# Side-chain requirements of a minibinder for a PaeR7I family endonuclease

## The starting interface

The starting design was a 70-residue minibinder that lay with two helices against a PaeR7I family type II restriction endonuclease from Rhodanobacter. All structures and outcomes described here came from computation, and no affinity was measured.

Target sequence: MLVVHEKRLLGVFEFKSQVGSFGNNFNNRSEEVIGSAADLWVAHHHGAYGGLPRSRSEVREYSSALLNPVIQSDPRPPFLAWLMLLEECDASMRSVRCDEPHFPVFEEFRDASYARRYQILCERLVERQLYSAAALELTPTGKDTHRALSKATSLRNMFSEFAGRILAAVQGA

Starting binder sequence: RRKRKRKRKKQKLRMKLIMLKFMVEFLEALLEPLSEVDDGSDSIIDFIKGLMKVFEKKAEKLEEEMKKLD

Modelled complex:
Amino acid sequence: MLVVHEKRLLGVFEFKSQVGSFGNNFNNRSEEVIGSAADLWVAHHHGAYGGLPRSRSEVREYSSALLNPVIQSDPRPPFLAWLMLLEECDASMRSVRCDEPHFPVFEEFRDASYARRYQILCERLVERQLYSAAALELTPTGKDTHRALSKATSLRNMFSEFAGRILAAVQGA
Amino acid sequence: RRKRKRKRKKQKLRMKLIMLKFMVEFLEALLEPLSEVDDGSDSIIDFIKGLMKVFEKKAEKLEEEMKKLD
């Protein structure tokens, strides 16, 4: 989801969910989120957010007027957010052993539940500055409630930080 | 197998719907203190109201999709 204010890219939100089948999907999710962050950062550094598609034959003659038809380039990076919605059940909450002997396992993942592994992933995405905020929300099977495992990886924290970005963008306009 | 896949899809939609409703409620709660400030926060309020409408429309669509899975 792209959030635009006055033709400037303000935020990019990625929403993911997982119900059952937690093992194979965790590895795929981890690869996807890292690749998505890399693509967004490459696009940001090349000004791809607010321009016409670039031709290789036309790289040398740019007009600033041709780069601004819809979304303007902004030296400030957009607010990047990654939200994981995880089914809360025995399979997502119980300890899970790592059994990949040929690939070093991060010690914090060893015997961690899939819920804990997603929480660590969210923490690392922010610590490594790949995302502005990353959240994990657990929803018990068949219930209309949600909870976070910590304040730092909560949806509430993500939206509190985004609210600060909205205020800065509008006030600075 | 088909019943289990349908139950999982319905649960995914439920989880997304819960998230969208929380986001709308959060943004709505943000509007009250902003409305107490008379310094040009009208454009911020309008932006937040627009964002709430996007999330509300998405929630309505998800409710319709969940109904089709019954």

Helix 1 of the binder ran from the target's loops around Val19 and Asp144, across strand residues Phe15 and Leu85, to the target helix bearing Phe159. Helix 2 met the far end of that helix and the target's amino-terminal strands. Each variant was made from, and compared with, the best design so far, termed the parent sequence.

## The central face of helix 1

The first variant changed Met15 to Gln, Ile18 to Ser, Phe26 to Pro and Gly50 to Asp. On the target, Met15 had touched Val19, Leu85, Leu86, Glu87 and Thr139, Ile18 had met Asp144 and His146, and Phe26 had covered Phe159 and Ser160; Gly50 had no steady partner. With these changes in place, predicted binding fell sharply. Gln15 gained hydrogen bonds, but Ser18 barely reached the target and Pro26 kept only target Phe159. Proline, which disrupts helical hydrogen bonding, was a plausible cause.

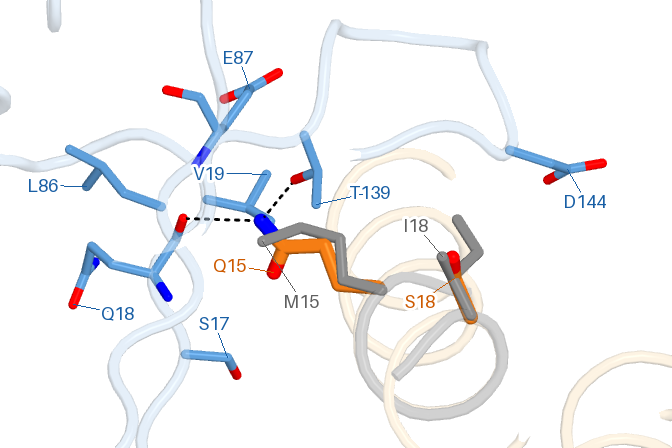
Met15 to Gln and Ile18 to Ser near target Val19, Thr139 and Asp144, with old side chains gray, new ones orange and target residues blue. Here and below, any dashes link polar atoms that lie close in one sampled model; the text counts only contacts that most of the models share.

Next, Phe22 to Met was paired with Leu27 to Met. Phe22 had rested on target His146, Leu155 and Arg156, while Leu27 grazed target Phe159. Under this pair, modelled binding was much worse. Met22 lost target Arg156 and Met27 made no steady contact, suggesting that flexible chains covered this surface poorly.

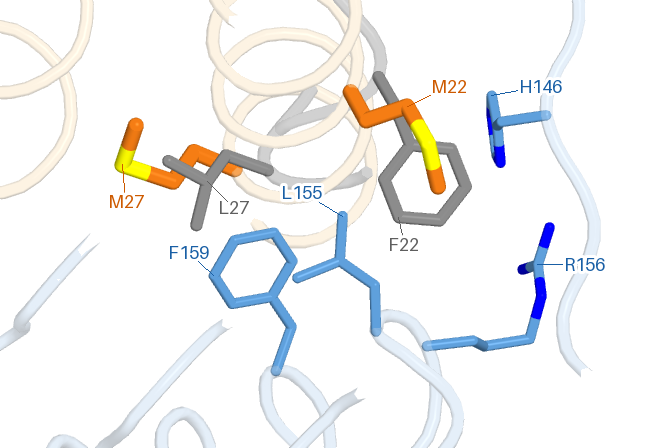
Phe22 to Met and Leu27 to Met beside target His146, Leu155, Arg156 and Phe159.

The third variant changed Arg14 to Gln, Lys16 to Tyr, Met23 to Val and Phe55 to Lys. Arg14 had formed a salt bridge with target Asp144, and Lys16 had been peripheral. Met23 had contacted target Phe15, Leu155 and Phe159, and Phe55 target Met1 and Phe159. Predicted affinity turned out far lower. The binder shifted, the salt bridge disappeared, and Val23 reached only target Phe15. Lost charge pairing and a shorter central side chain may both have contributed.

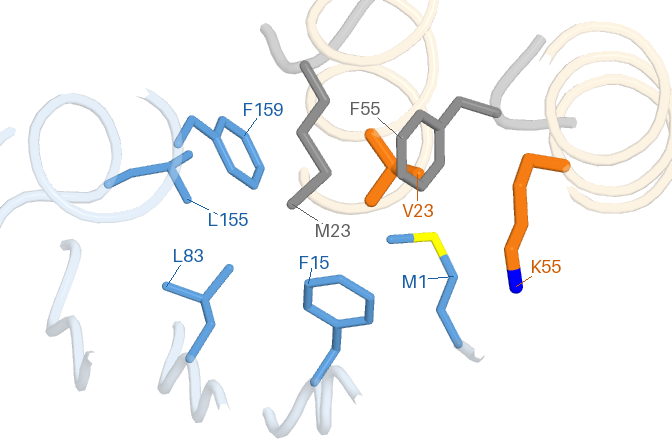
Met23 to Val and Phe55 to Lys with target Met1, Phe15, Leu155 and Phe159.

## The early turns of helix 1 and the packing beyond them

Lys9 to Arg, Gln11 to Glu and Lys12 to Glu followed. Lys9 had no steady contact; the other two touched target Val19, and Gln11 also hydrogen-bonded to the backbone of target Gly142. With the three in place, predicted binding rose, and this variant became the parent sequence. Arg9 remained free. Glu11 kept its hydrogen bond and added target Thr141, despite the like charge of target Glu87 nearby, while Glu12 hydrogen-bonded to target Ser17. These contacts may have seated the helix better, although no change was tested alone.

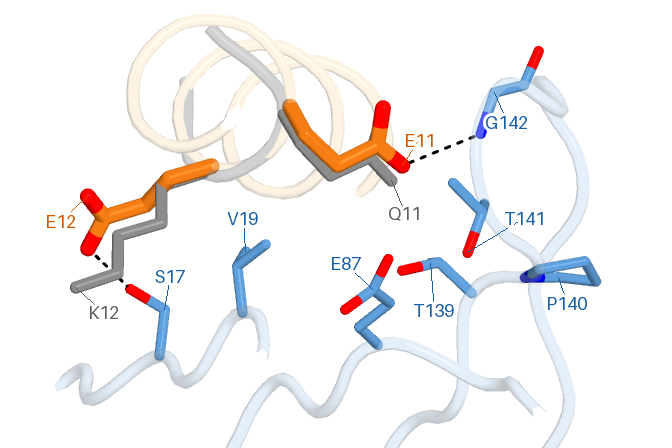
Gln11 to Glu and Lys12 to Glu near target Ser17, Val19, Glu87, Thr141 and Gly142.

Met15, still lying between target Val19 and Thr139, was then changed to Ile, together with Phe47 to Tyr. Phe47 had sat among target Val3, His5, Leu10 and Ile166. Under these changes, computed binding was far worse. Ile15 kept most of its neighbours, but the binder shifted, and Tyr47 hydrogen-bonded to the backbone of target Leu2, retaining only Val3 of its former partners. The largely hydrophobic site probably accommodated a hydroxyl poorly.

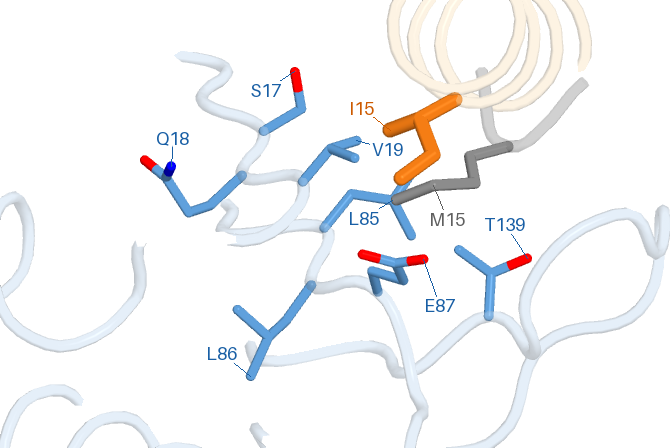
Met15 to Ile among target Ser17, Val19, Leu85, Glu87 and Thr139.

Another variant combined Glu11 to Gly, Met19 to Tyr, Met23 to Ile and Phe47 to Asn. Glu11 had bound the target's Gly142 loop, Met19 had touched target Leu85, Glu137, His146 and Leu155, and Met23 and Phe47 occupied their hydrophobic sites. Expected affinity turned out much lower, and no reliable binding arrangement emerged. Contacts could therefore offer no explanation, though a small polar residue seemed ill suited to position 47.

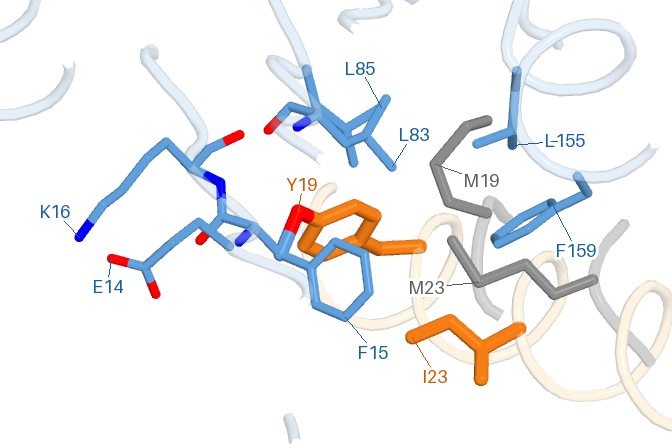
Met19 to Tyr and Met23 to Ile with target Phe15, Leu83, Leu85, Leu155 and Phe159.

Glu11 to Val, Met15 to Asn, Ile18 to Ser and Met23 to Trp altered a stripe of helix 1 that had touched target Thr141, Leu85, His146 and Phe159, respectively. With this set in place, predicted binding fell steeply. The binder again could not be placed with confidence. Crowding by the large tryptophan was one possible reason.

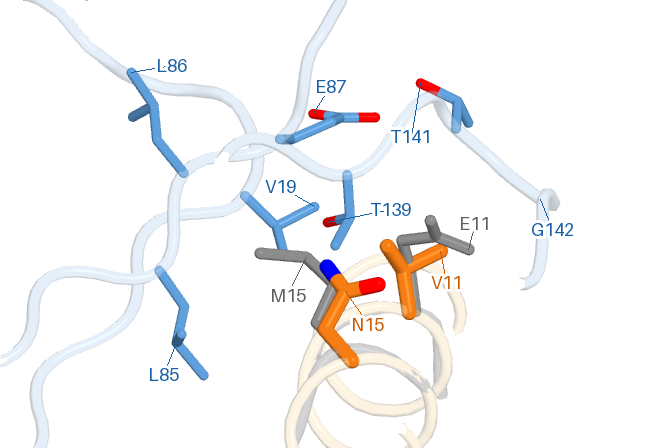
Met15 to Asn and Glu11 to Val, overlaid on the parent's pose, near target Val19, Leu85, Thr139 and Gly142.

The next changes were Lys16 to Gln, Phe26 to Trp and Leu30 to Val. Phe26 had covered target Phe159 and Ser160, whereas Lys16 only brushed target Ser17 and Leu85, and Leu30 target Ala163. Modelled binding was much worse. Gln16 and Val30 remained marginal. Trp26 added target Arg156, but the binder's Met19 and Met23 both lost target Leu155, so the larger ring may have disturbed packing nearby.

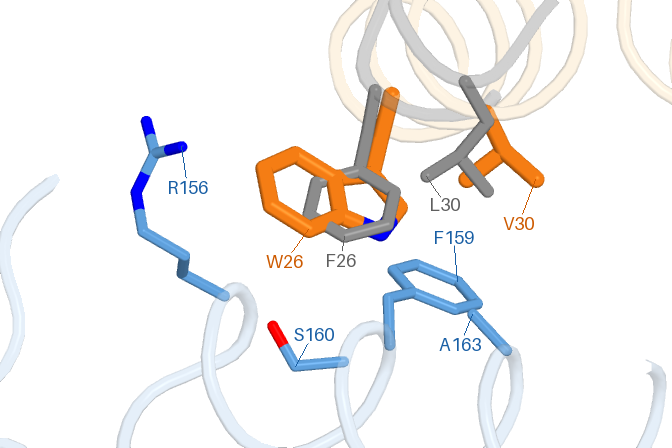
Phe26 to Trp and Leu30 to Val against target Arg156, Phe159, Ser160 and Ala163.

Glu11 to Ser, Ile18 to Asp and Phe47 to Gln replaced residues that had met the target at Gly142, at Asp144 and in the Val3 site, respectively. Predicted affinity following these changes was far lower, with no dependable placement of the binder. Asp18 might have repelled target Asp144, and Gln47 would have offered little hydrophobic surface.

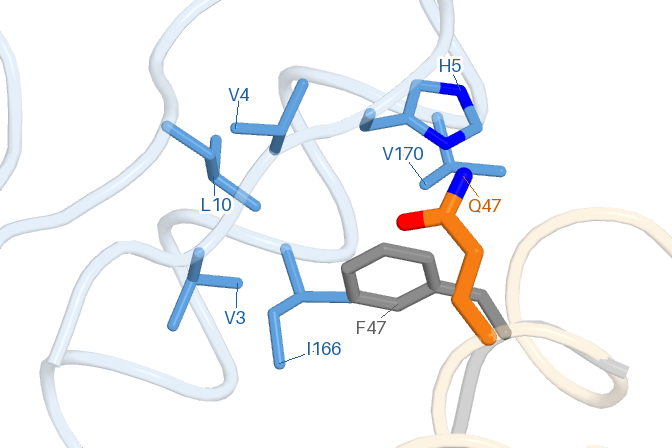
Phe47 to Gln, overlaid on the parent's pose, among target Val3, His5, Leu10, Ile166 and Val170.

Glu12, hydrogen-bonded to target Ser17, was then shortened to Asp, while Phe55, against target Met1 and Phe159, became Gln. With both in place, computed binding fell markedly. Asp12 kept the hydrogen bond but not the packing, Gln55 scarcely reached the target, and the binder's Met19 changed partners. These contacts did not clearly account for so large a decline.

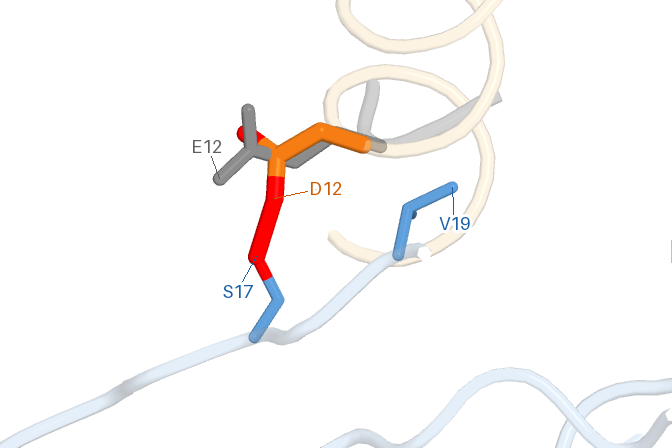
Glu12 to Asp beside target Ser17 and Val19.

## The target's strands and the margins of the site

Met15 to Gln was next combined with Met19 to Ala. Both methionines had touched target Leu85, with Met15 extending to target Thr139 and Met19 to target His146 and Leu155. Under this pair, predicted binding was better, and the variant became the parent sequence. Gln15 hydrogen-bonded to target Thr139 and the backbones of target Gln18 and Leu85. Ala19 touched only target Leu85, while the binder's Ile18 gained target Thr139 and Thr145. The amide apparently suited the exposed backbone groups, and alanine may have allowed a closer approach. Gln15 had also appeared in the first variant, so its value evidently depended on the accompanying residues.

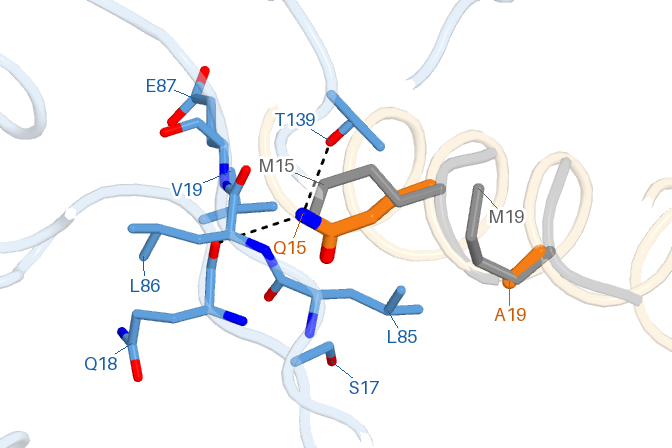
Met15 to Gln and Met19 to Ala near target Gln18, Leu85 and Thr139.

Ile18 to Ser was then tried with Ser43 to Asp. Ile18 had contacted target Thr139 and Asp144 through His146, and Ser43 had grazed target Val170. Expected affinity turned out essentially unchanged, and the parent sequence was kept. Ser18 hydrogen-bonded to target His146 and the backbone of target Asp144, perhaps offsetting the lost packing, while Asp43 stayed marginal.

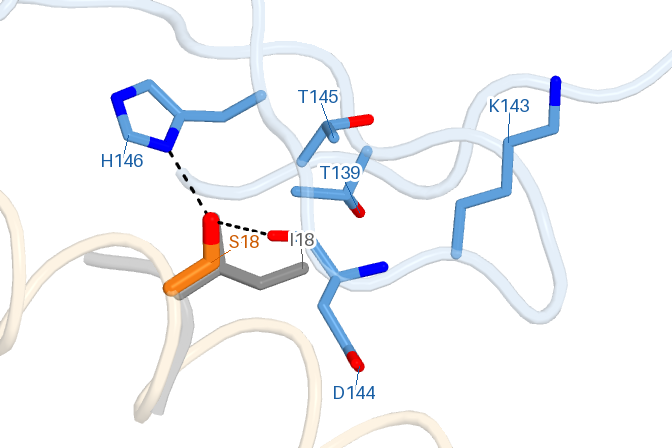
Ile18 to Ser beside target Thr139, Asp144, Thr145 and His146.

Arg8 to Lys and Ser43 to Glu probed opposite margins, where Arg8 had touched target Val19 and hydrogen-bonded to target Ser21, and Ser43 lay near target Val170. With these in place, predicted binding stayed about level, and neither was carried forward. Lys8 lost the hydrogen bond. Glu43 gained one to target His5 but approached the like charge of target Glu6, so gains and losses may have cancelled.

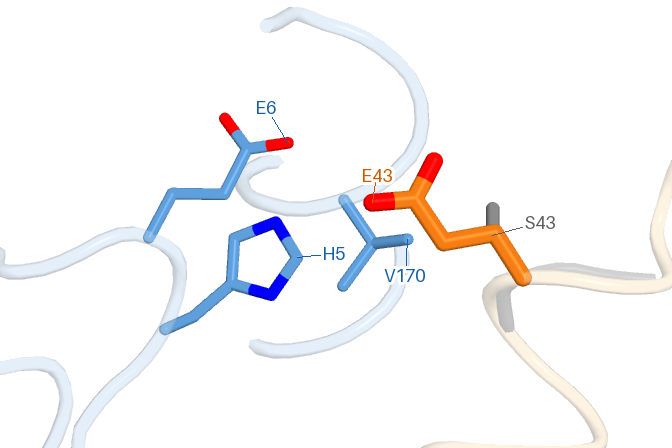
Ser43 to Glu near target His5, Glu6 and Val170.

## The target helix and the adjoining loop

A further variant carried Leu27 to Phe, Ser41 to Thr, Ser43 to Asp and Phe55 to Ala. Leu27 now touched target Phe159, as did Phe55, which also met target Met1; the serines made little or no contact. Under these changes, modelled binding was better, giving a new parent sequence. Phe27 spread over target Phe159, Ala163 and Ile166, Ala55 left the interface, and Thr41 and Asp43 contributed little contact. The new ring plausibly took over coverage of the target helix, although its effect was not isolated. Phe55 was thus dispensable, at least alongside Phe27.

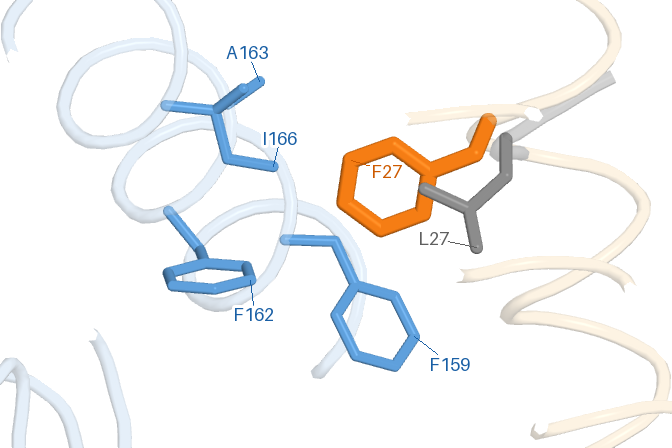
Leu27 to Phe against target Phe159, Phe162, Ala163 and Ile166.

Ile18 to Asn, Ala19 to Met, Met23 to Tyr and Ile44 to Val came next. On the target, Ile18 had met Thr139, Asp144 and His146; Ala19, Phe15 and Leu85; Met23, Met1 and Phe159; and Ile44, Leu167 and Val170. Predicted affinity turned out much lower. Asn18 hydrogen-bonded to the target loop and Val44 kept its partners, but the binder's Gln15 lost its bonds to target Ser17 and Leu85. Added bulk at positions 19 and 23 may have displaced helix 1.

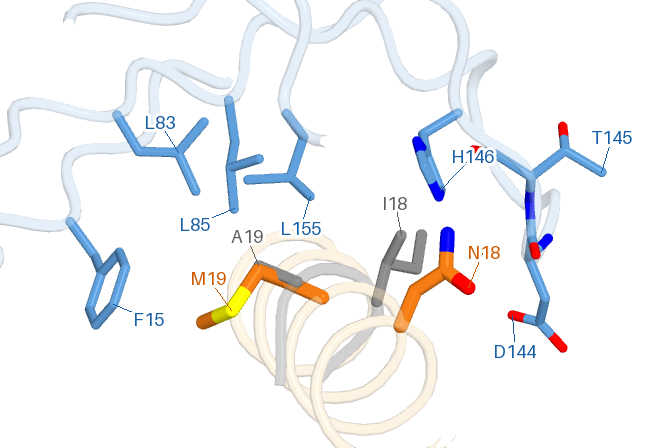
Ile18 to Asn and Ala19 to Met near target Phe15, Leu85, Asp144 and Thr145.

Another variant changed Arg14 to Lys, Gln15 to Tyr, Phe22 to Ala and Phe26 to Val. Arg14 had paired with target Asp144, Gln15 had hydrogen-bonded to target Ser17, Leu85 and Thr139, and both phenylalanines had covered target Arg156 and Phe159. With these changes in place, computed binding fell sharply. The salt bridge and the hydrogen bonds of position 15 vanished, Ala22 touched only target His146, and Val26 lost target Ser160. The combined loss of polar anchoring and aromatic surface was the likely cause.

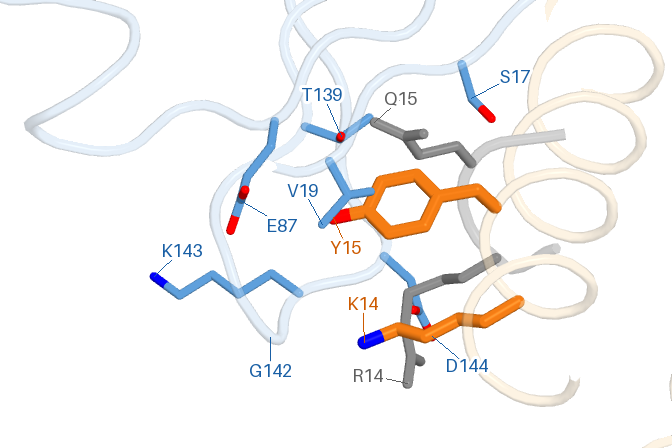
Gln15 to Tyr and Arg14 to Lys near target Ser17, Val19, Thr139 and Asp144.

Ile18, against target Thr139, Asp144 and His146, was also changed to Pro, along with Leu51 to Val, where leucine had touched target Val3. Under this pair, predicted binding was far worse. Pro18 retained only target Asp144, and Val51 barely reached the target. Since serine had been tolerated at position 18, helix distortion seemed a likelier cause than lost bulk there, though Val51 may have contributed.

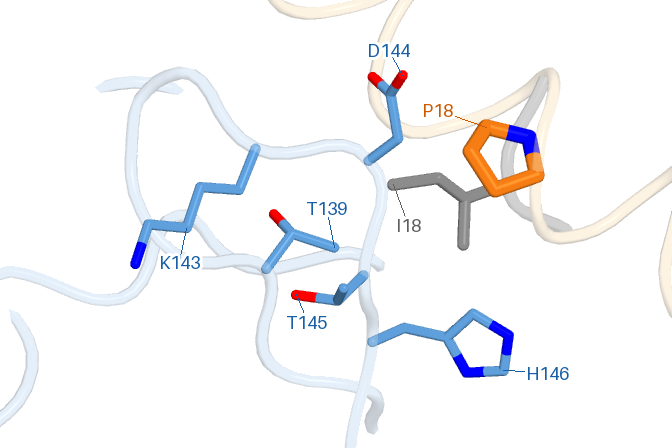
Ile18 to Pro beside target Thr139, Asp144, Thr145 and His146.

## The resulting design

The best design overall was the variant that introduced Phe27. It carried Arg9, Glu11, Glu12, Gln15, Ala19, Phe27, Thr41, Asp43 and Ala55, had a confidently modelled interface, and was predicted to bind far better than the starting design.

Final binder sequence: RRKRKRKRRKEELRQKLIALKFMVEFFEALLEPLSEVDDGTDDIIDFIKGLMKVAEKKAEKLEEEMKKLD

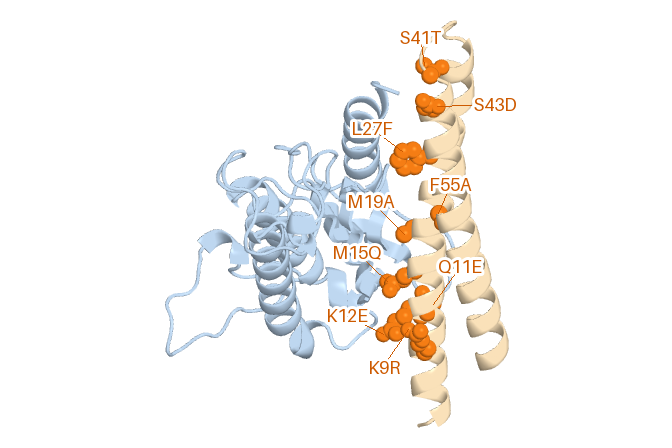
The final complex, with the target pale blue, the binder pale orange and side chains that differ from the start shown as orange spheres.

Although changes were always tested in groups, the predictions favored a binder with a polar end and an aromatic core. At the polar end, they favored glutamates at positions 11 and 12 near target Gly142 and Ser17, Arg14 paired with target Asp144, and Gln15 bonding to target Ser17, Leu85 and Thr139, with a small Ala19 alongside. In the core, they favored phenylalanines at 22, 26 and 27 around target Phe159, a flexible Met23, and Phe47 between target Val3 and Ile166, flanked by aliphatic Ile44 and Leu51. Positions 8 and 43 tolerated some variation, and position 18 accepted serine. The predictions argued against proline within helix 1, polar groups at 47, branched or aromatic replacements for Met23, and exchanging Phe22 or Phe26 for any of the residues tried.